# Shaping a minibinder for a DUF4274 protein

The target, a DUF4274 domain-containing protein from Bacillota: MDNTKYKWLQDILYEENPDIIESQIERIDNSISLHIFAGNYNWNNGFKIPNNIINNEYCDLGTALMLFYSADGYRMLEDEQGFASSNLDKWKEFLTTLYNRIINKQFKQQNIAFTPPLTKIQIFKLKKKSADISSIFLENLAGNEVEIPKL

The starting binder, 90 residues long: MSERVRVVLEALEEQGFEVESIMSVSRRYENGEDIDDELADRFERAVDRLYRAYLRNKDEEDPEAQYDALKEPRDELFDVAWEILEEREQ

Here is the predicted structure of the unmutated complex.
């Protein structure tokens, strides 16, 4: 891995001050850089940073879908009653916000490819549960393939 | 990471689940970071429960039946993993 190419993203990723992190994420003006940052995020650090990512105007739809599935969004789609009754308030709030932004087409950047990480059984379960499930969660999103180096 | 966690992660990935929440909890263990004792016990019991369910069902020939047999312990493991991660954010 070439440490100098992504050093500035690595510095943001390991910054300890949340106000600095938030301001630095706001200044990212490149969808690919933001995607690489999101792909390296450690969920042990909570939901504030993922929220900052999806609020950035350069957050790509591919990045949003990647975060949705990384945050266990399949379970929201498969089991709406279990999701609604969950006591995990921060998890529910993040997924609900992200879901609504995806279905309301609020991500203007759509240049990064994404393949939903779903098996045939999972697709079958989702379609059996609801005929109304948006194809945006089931079908491959066309775009540029972006490799995510480990930072 | 324990052998049971490794087997469980492979089983979950084979079924199509993203495992970042479980991996994040595992990193917390590796870094020596504190986890609430009750939540840590629940996490370990959830791993054990899913591990045993996997072993009981690994030879099931109907893929949907195999998938369904793991649902409850799978959901329990993800629930406790996210609970551990949310506790830290407070």

The target's site includes an aromatic cluster of Trp43, Phe47 and Trp91, bordered by Asn42, Asn44 and Lys90. It continues past Ser70, Asp72 and Arg75 to a helix bearing Ile121, Gln122 and Lys125. The binder meets it mainly with helices 2 and 4 and the loop after helix 1.

None of these binders was made or tested, so all structures and outcomes are predictions. Mutations always belong to the binder, and each variant is built on and compared with the current lead, the best design so far.

## Around the target's Trp43 and Asn44

Binder Glu20 only brushes target Trp43 and Ser70, while binder Arg27 grazes target Asn42. What happens with Glu20Ser and Arg27Met?

The variant comes out ahead in the prediction and becomes the current lead. Neither new residue makes much contact, though binder Lys71 gains a salt bridge to target Glu78. Removing a charge beside Trp43 may help, but the local contacts do not explain the gain.

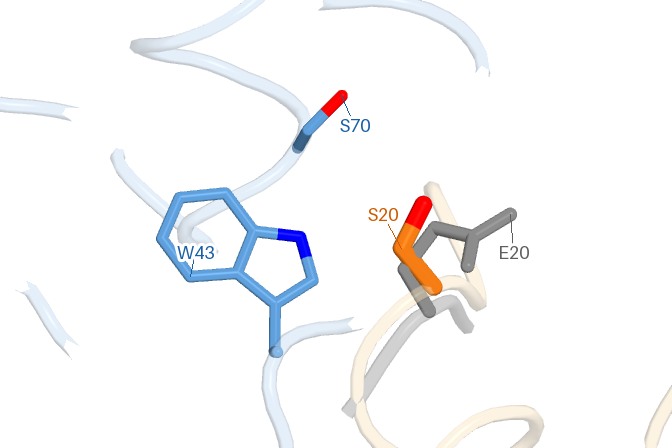
Glu20Ser beside target Trp43 and Ser70, with the old side chain gray, the new one orange and target residues blue. In every panel, a dashed line is a polar contact in that particular model; a bond that most other predictions lack is treated as absent in the text.

Binder Ser24 lies against target Trp43 and hydrogen-bonds with Asn42, Trp43 and Asn44, while binder Glu64 pairs with target Lys125. How do Ser24Arg and Glu64Asp fare?

By the model, this variant is far less likely to bind. Asp64 keeps the salt bridge, but Arg24 loses Trp43 and retains a hydrogen bond only to Asn42. Arginine is probably too large for the close fit that serine allows.

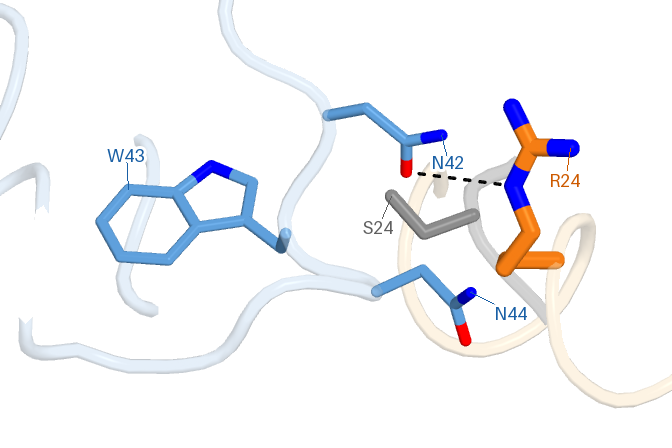
Ser24Arg with target Asn42, Trp43 and Asn44.

Binder Leu85 rests against target Trp43 and Asn44. What does Leu85Trp do?

It is predicted to be very harmful. Tryptophan keeps both contacts and adds a hydrogen bond to Asn44, yet binder Glu18 loses target Tyr69, Ser70 and Pro117. The bulky ring may shift the whole binder, buying a local contact at the cost of distant ones.

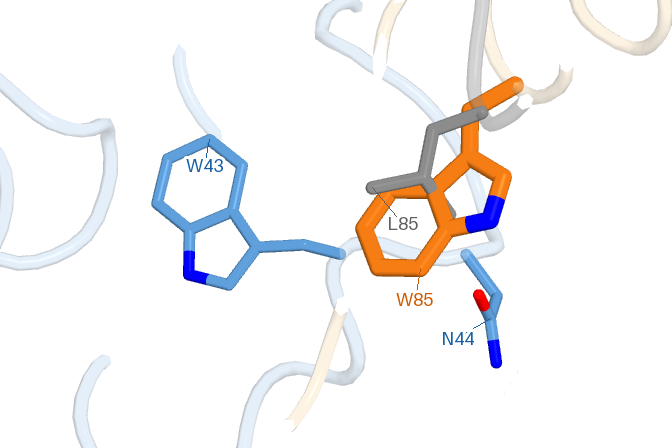
Leu85Trp with target Trp43 and Asn44.

Binder Arg28 leans on target Asn44, and Glu64 still pairs with target Lys125. What if Arg28Lys and Glu64Asp are combined?

The pair comes out behind in the prediction. Lys28 hydrogen-bonds to Asn44 and Asp64 holds its salt bridge, but the backbone of binder Ser24 loses its own bond to Asn44. Preserving charge apparently does not guarantee the same geometry.

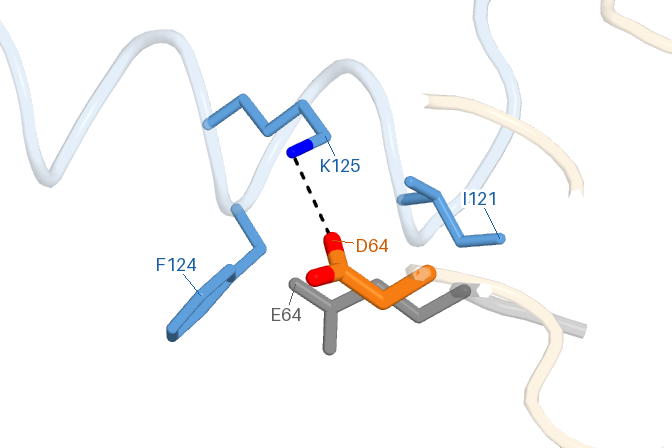
Glu64Asp with target Ile121, Phe124 and Lys125.

## The aromatic rings of helix 4

Binder Tyr67 hydrogen-bonds to target Tyr74 and lies against Ile121, Gln122 and Lys125. Binder Glu18 touches target Tyr69, Ser70 and Pro117. What follows from Glu18Ser with Tyr67Arg?

Predicted binding becomes much less likely. Ser18 hardly reaches the target, and Arg67 finds no stable partner. Trading a ring for a positive charge near Lys125 is plausibly costly, although either mutation could contribute.

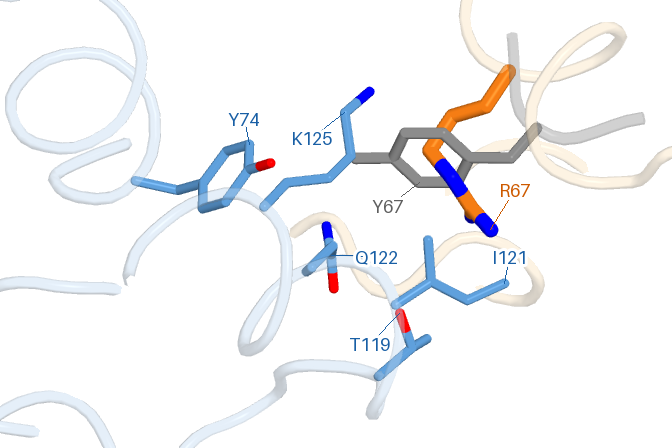
Tyr67Arg with target Tyr74, Ile121, Gln122 and Lys125.

Binder Trp82 nestles among target Trp43, Phe47, Ala71, Asp72 and Trp91, while binder Ser20 skims target Trp43 and Ser70. Where do Ser20Ile and Trp82Tyr leave the design?

They leave it far behind in the prediction. Ile20 now presses on Trp43, while Tyr82 loses that residue and hydrogen-bonds to the Ala71 backbone. Tyrosine may span the cluster less well than tryptophan's double ring, and isoleucine may crowd its edge.

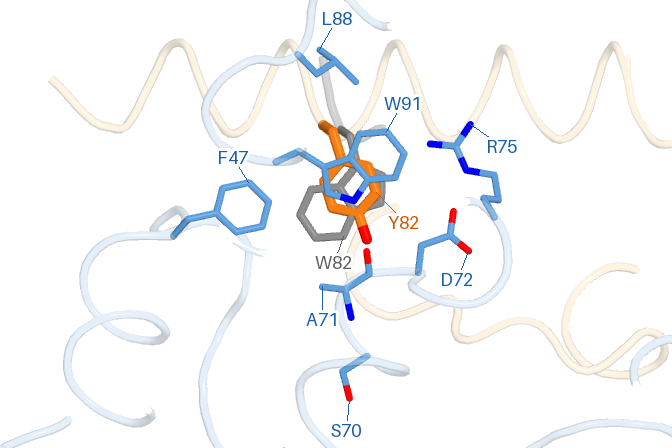
Trp82Tyr with target Phe47, Ala71, Asp72 and Trp91.

## Around the target's Lys90 and Trp91

Binder Glu89 touches target Gly46 and Lys90 and hydrogen-bonds to the Phe47 backbone. Binder Met27 just reaches target Asn42 and Asn44. What comes of Glu89Met together with the reversal Met27Arg?

This variant is more likely to bind, by the model, and takes over as the current lead. Met89 lies against Gly46, Phe47 and Lys90, its backbone bonding to Lys90, and Arg27 settles against Asn42. Flexible, nonpolar methionine probably suits the Phe47 ring, but the two mutations cannot be credited separately.

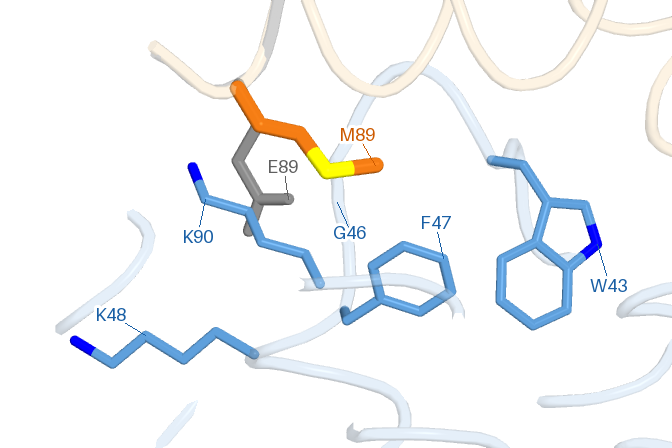
Glu89Met with target Gly46, Phe47 and Lys90.

Binder Glu86 contacts target Leu88 and Lys90 and hydrogen-bonds to the backbone of Lys90 and Trp91. Binder Ser20 still skims target Trp43 and Ser70. How does Ser20Val with Glu86Arg compare?

The combination is predicted to be very harmful. Arg86 gives up both backbone bonds and makes one to target Asn87 instead. Val20 contacts Trp43, while binder Ser24 loses it. Glutamate can accept hydrogen bonds from backbone NH groups and arginine's side chain cannot, which may explain part of the drop.

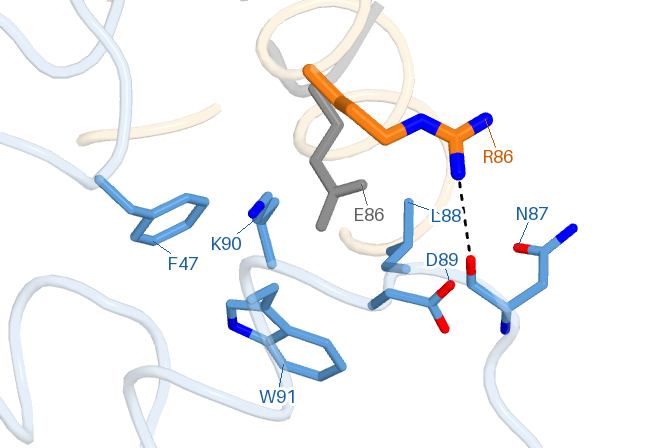
Glu86Arg with target Asn87, Leu88, Lys90 and Trp91.

The binder's terminal Gln90 makes only glancing contact with target Lys90. Does Gln90Arg matter?

It is predicted to be harmless but no improvement, so the current lead stays. Arginine is just as loosely engaged, which suggests that this position contributes little.

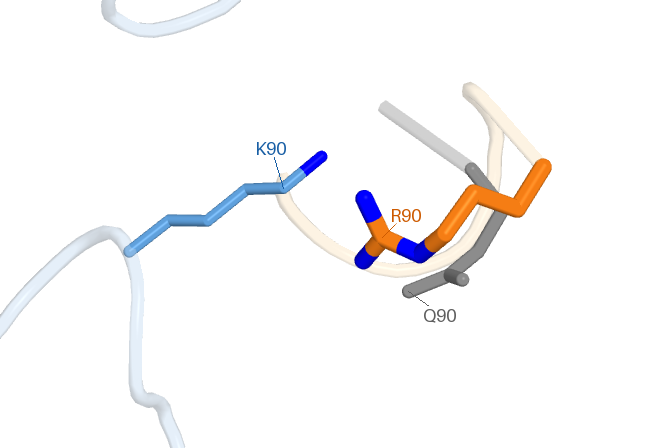
Binder Gln90Arg beside target Lys90.

Binder Asp75 touches target Arg75 and sits near the like-charged Glu78. Binder Trp82 contacts target Trp43, Phe47, Ala71 and Trp91. What is the effect of Asp75Ser plus Trp82Tyr?

The variant falls far behind in the prediction. It cannot be placed reliably on the target, so there are no contacts to interpret. Both variants containing Trp82Tyr fare badly, which casts suspicion on it, though neither tests it alone.

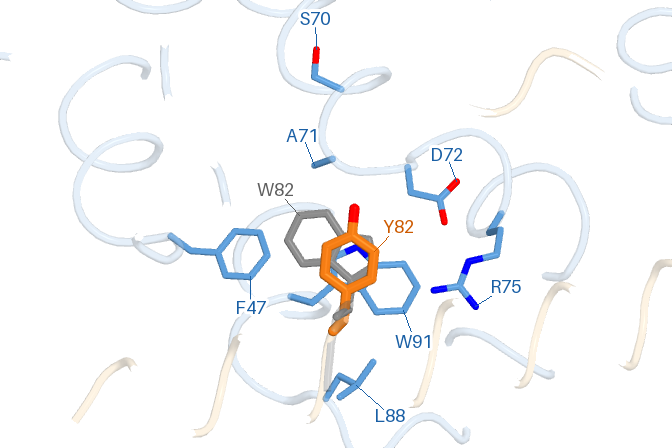
Trp82Tyr with target Phe47, Arg75, Leu88 and Trp91.

Binder Arg27 rests on target Asn42, and binder Glu86 holds the target backbone at Lys90 and Trp91. What about Arg27Gln with Glu86Ile?

Binding is less likely, by the model. Gln27 hydrogen-bonds to Asn42 and Ile86 touches target Phe47 and Leu88, but the glutamate's bonds vanish and binder Met89 loses Lys90. Nonpolar contact seems a poor substitute for those bonds.

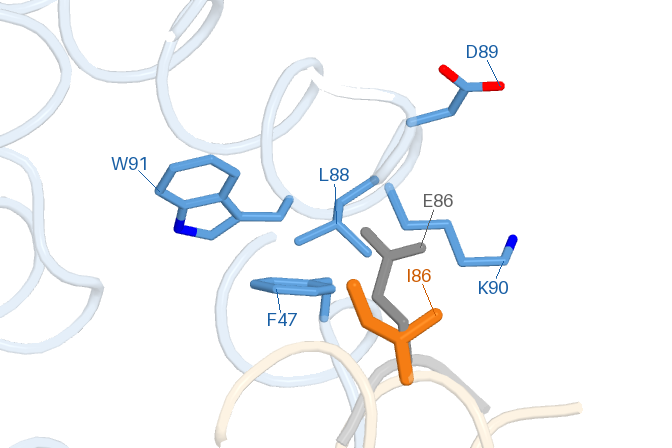
Glu86Ile with target Phe47, Leu88, Lys90 and Trp91.

## From the target's Ser70 to Lys125

Binder Glu18 lies across target Tyr69, Ser70 and Pro117. How does Glu18Tyr perform?

It is predicted to be helpful and joins the current lead. Tyr18 touches the same residues, while binder Ser21 and Trp82 gain hydrogen bonds to target Asp72. An aromatic ring likely matches the tyrosine and proline surfaces better than a carboxylate does.

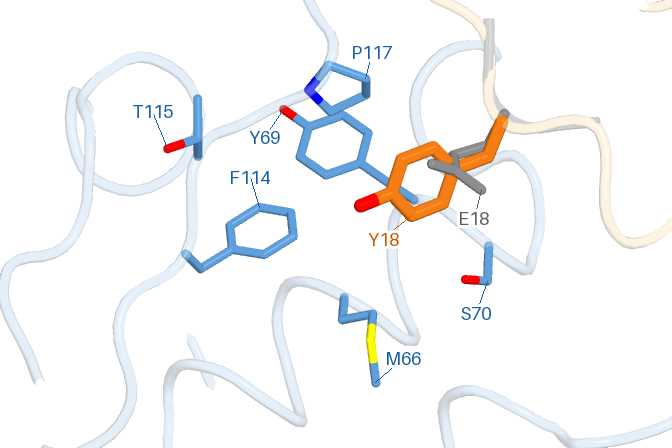
Glu18Tyr with target Tyr69, Ser70 and Pro117.

Binder Ser20 now hydrogen-bonds to the backbone of target Ser70, and binder Arg28 bonds to target Asn44. What do Ser20Asn and Arg28His bring?

Together they come out behind in the prediction. His28 keeps the Asn44 bond, but Asn20 touches target Trp43 and Ser70 without serine's bond, and binder Ser21 and Trp82 lose target Asp72. As with isoleucine and valine, position 20 may lack room, though each comes with a second mutation.

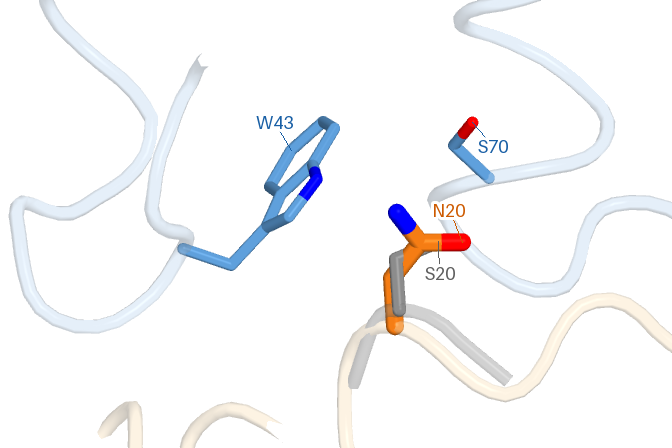
Ser20Asn with target Trp43 and Ser70.

In the binder's loop, the backbone of Gly16 hydrogen-bonds to target Gln122. What happens with Gly16Ile?

The model makes this variant far less likely to bind. Ile16 has no lasting target contact, and binder Phe17 loses target Tyr74. Glycine probably permits a turn that branched isoleucine cannot easily adopt.

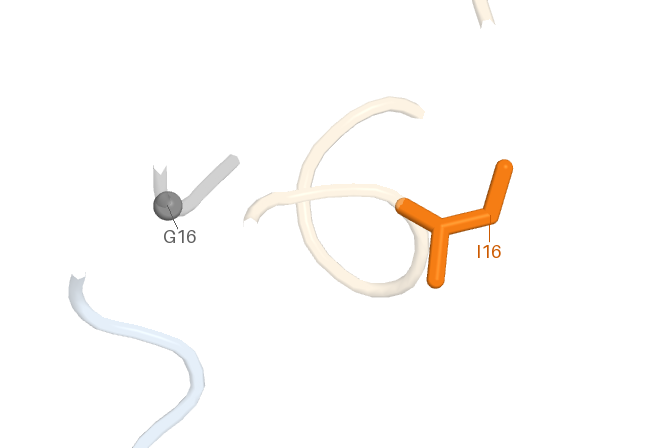
Gly16Ile, with the old binder laid onto the new pose and no target residue near enough to draw.

Binder Glu64 pairs with target Lys125, while binder Tyr67 bonds to target Tyr74 and touches Ile121, Gln122 and Lys125. How do Glu64Asp and Tyr67Phe turn out?

They come out about level in the prediction and are not carried forward. The salt bridge and ring contacts survive, while the Tyr74 bond goes. The ring thus seems to matter more than its hydroxyl. Asp64 also appears tolerated, pointing toward Ser24Arg and Arg28Lys as the causes of the earlier losses.

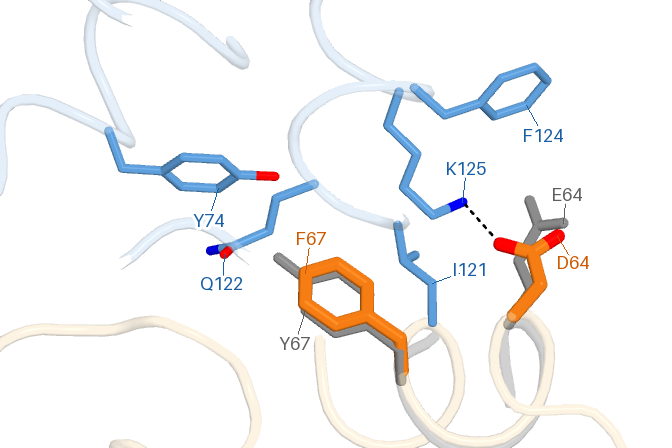
Tyr67Phe and Glu64Asp with target Tyr74, Ile121, Gln122 and Lys125.

## The whole interface

The best design carries Glu18Tyr, Glu20Ser and Glu89Met, with Arg27 restored. By the model, it is far more likely to bind than the start, and its interface is predicted with confidence.

Its sequence: MSERVRVVLEALEEQGFYVSSIMSVSRRYENGEDIDDELADRFERAVDRLYRAYLRNKDEEDPEAQYDALKEPRDELFDVAWEILEERMQ

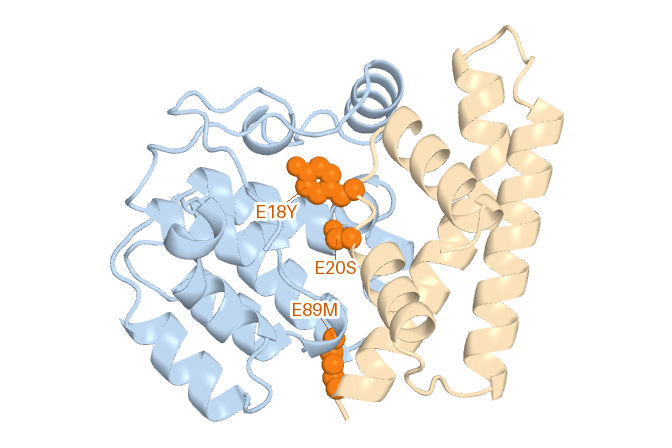
The final complex, with the target pale blue, the binder pale orange and side chains that differ from the start as orange spheres.

The predictions favor a binder with fitted nonpolar side chains: Trp82 in the target's aromatic cluster, Leu85 and Met89 beside it, Tyr18 over target Tyr69 and Pro117, and a ring at 67 against target Ile121. They also favor Glu86 for the target backbone at Lys90 and Trp91, an acid at 64 facing target Lys125, and small residues at Gly16, Ser20 and Ser24. Although many of these preferences are inferred from paired mutations, the predictions argue against added bulk at binder positions 16, 20, 24 and 85, arginine at 67, a smaller ring at 82 and loss of the carboxylate at 86.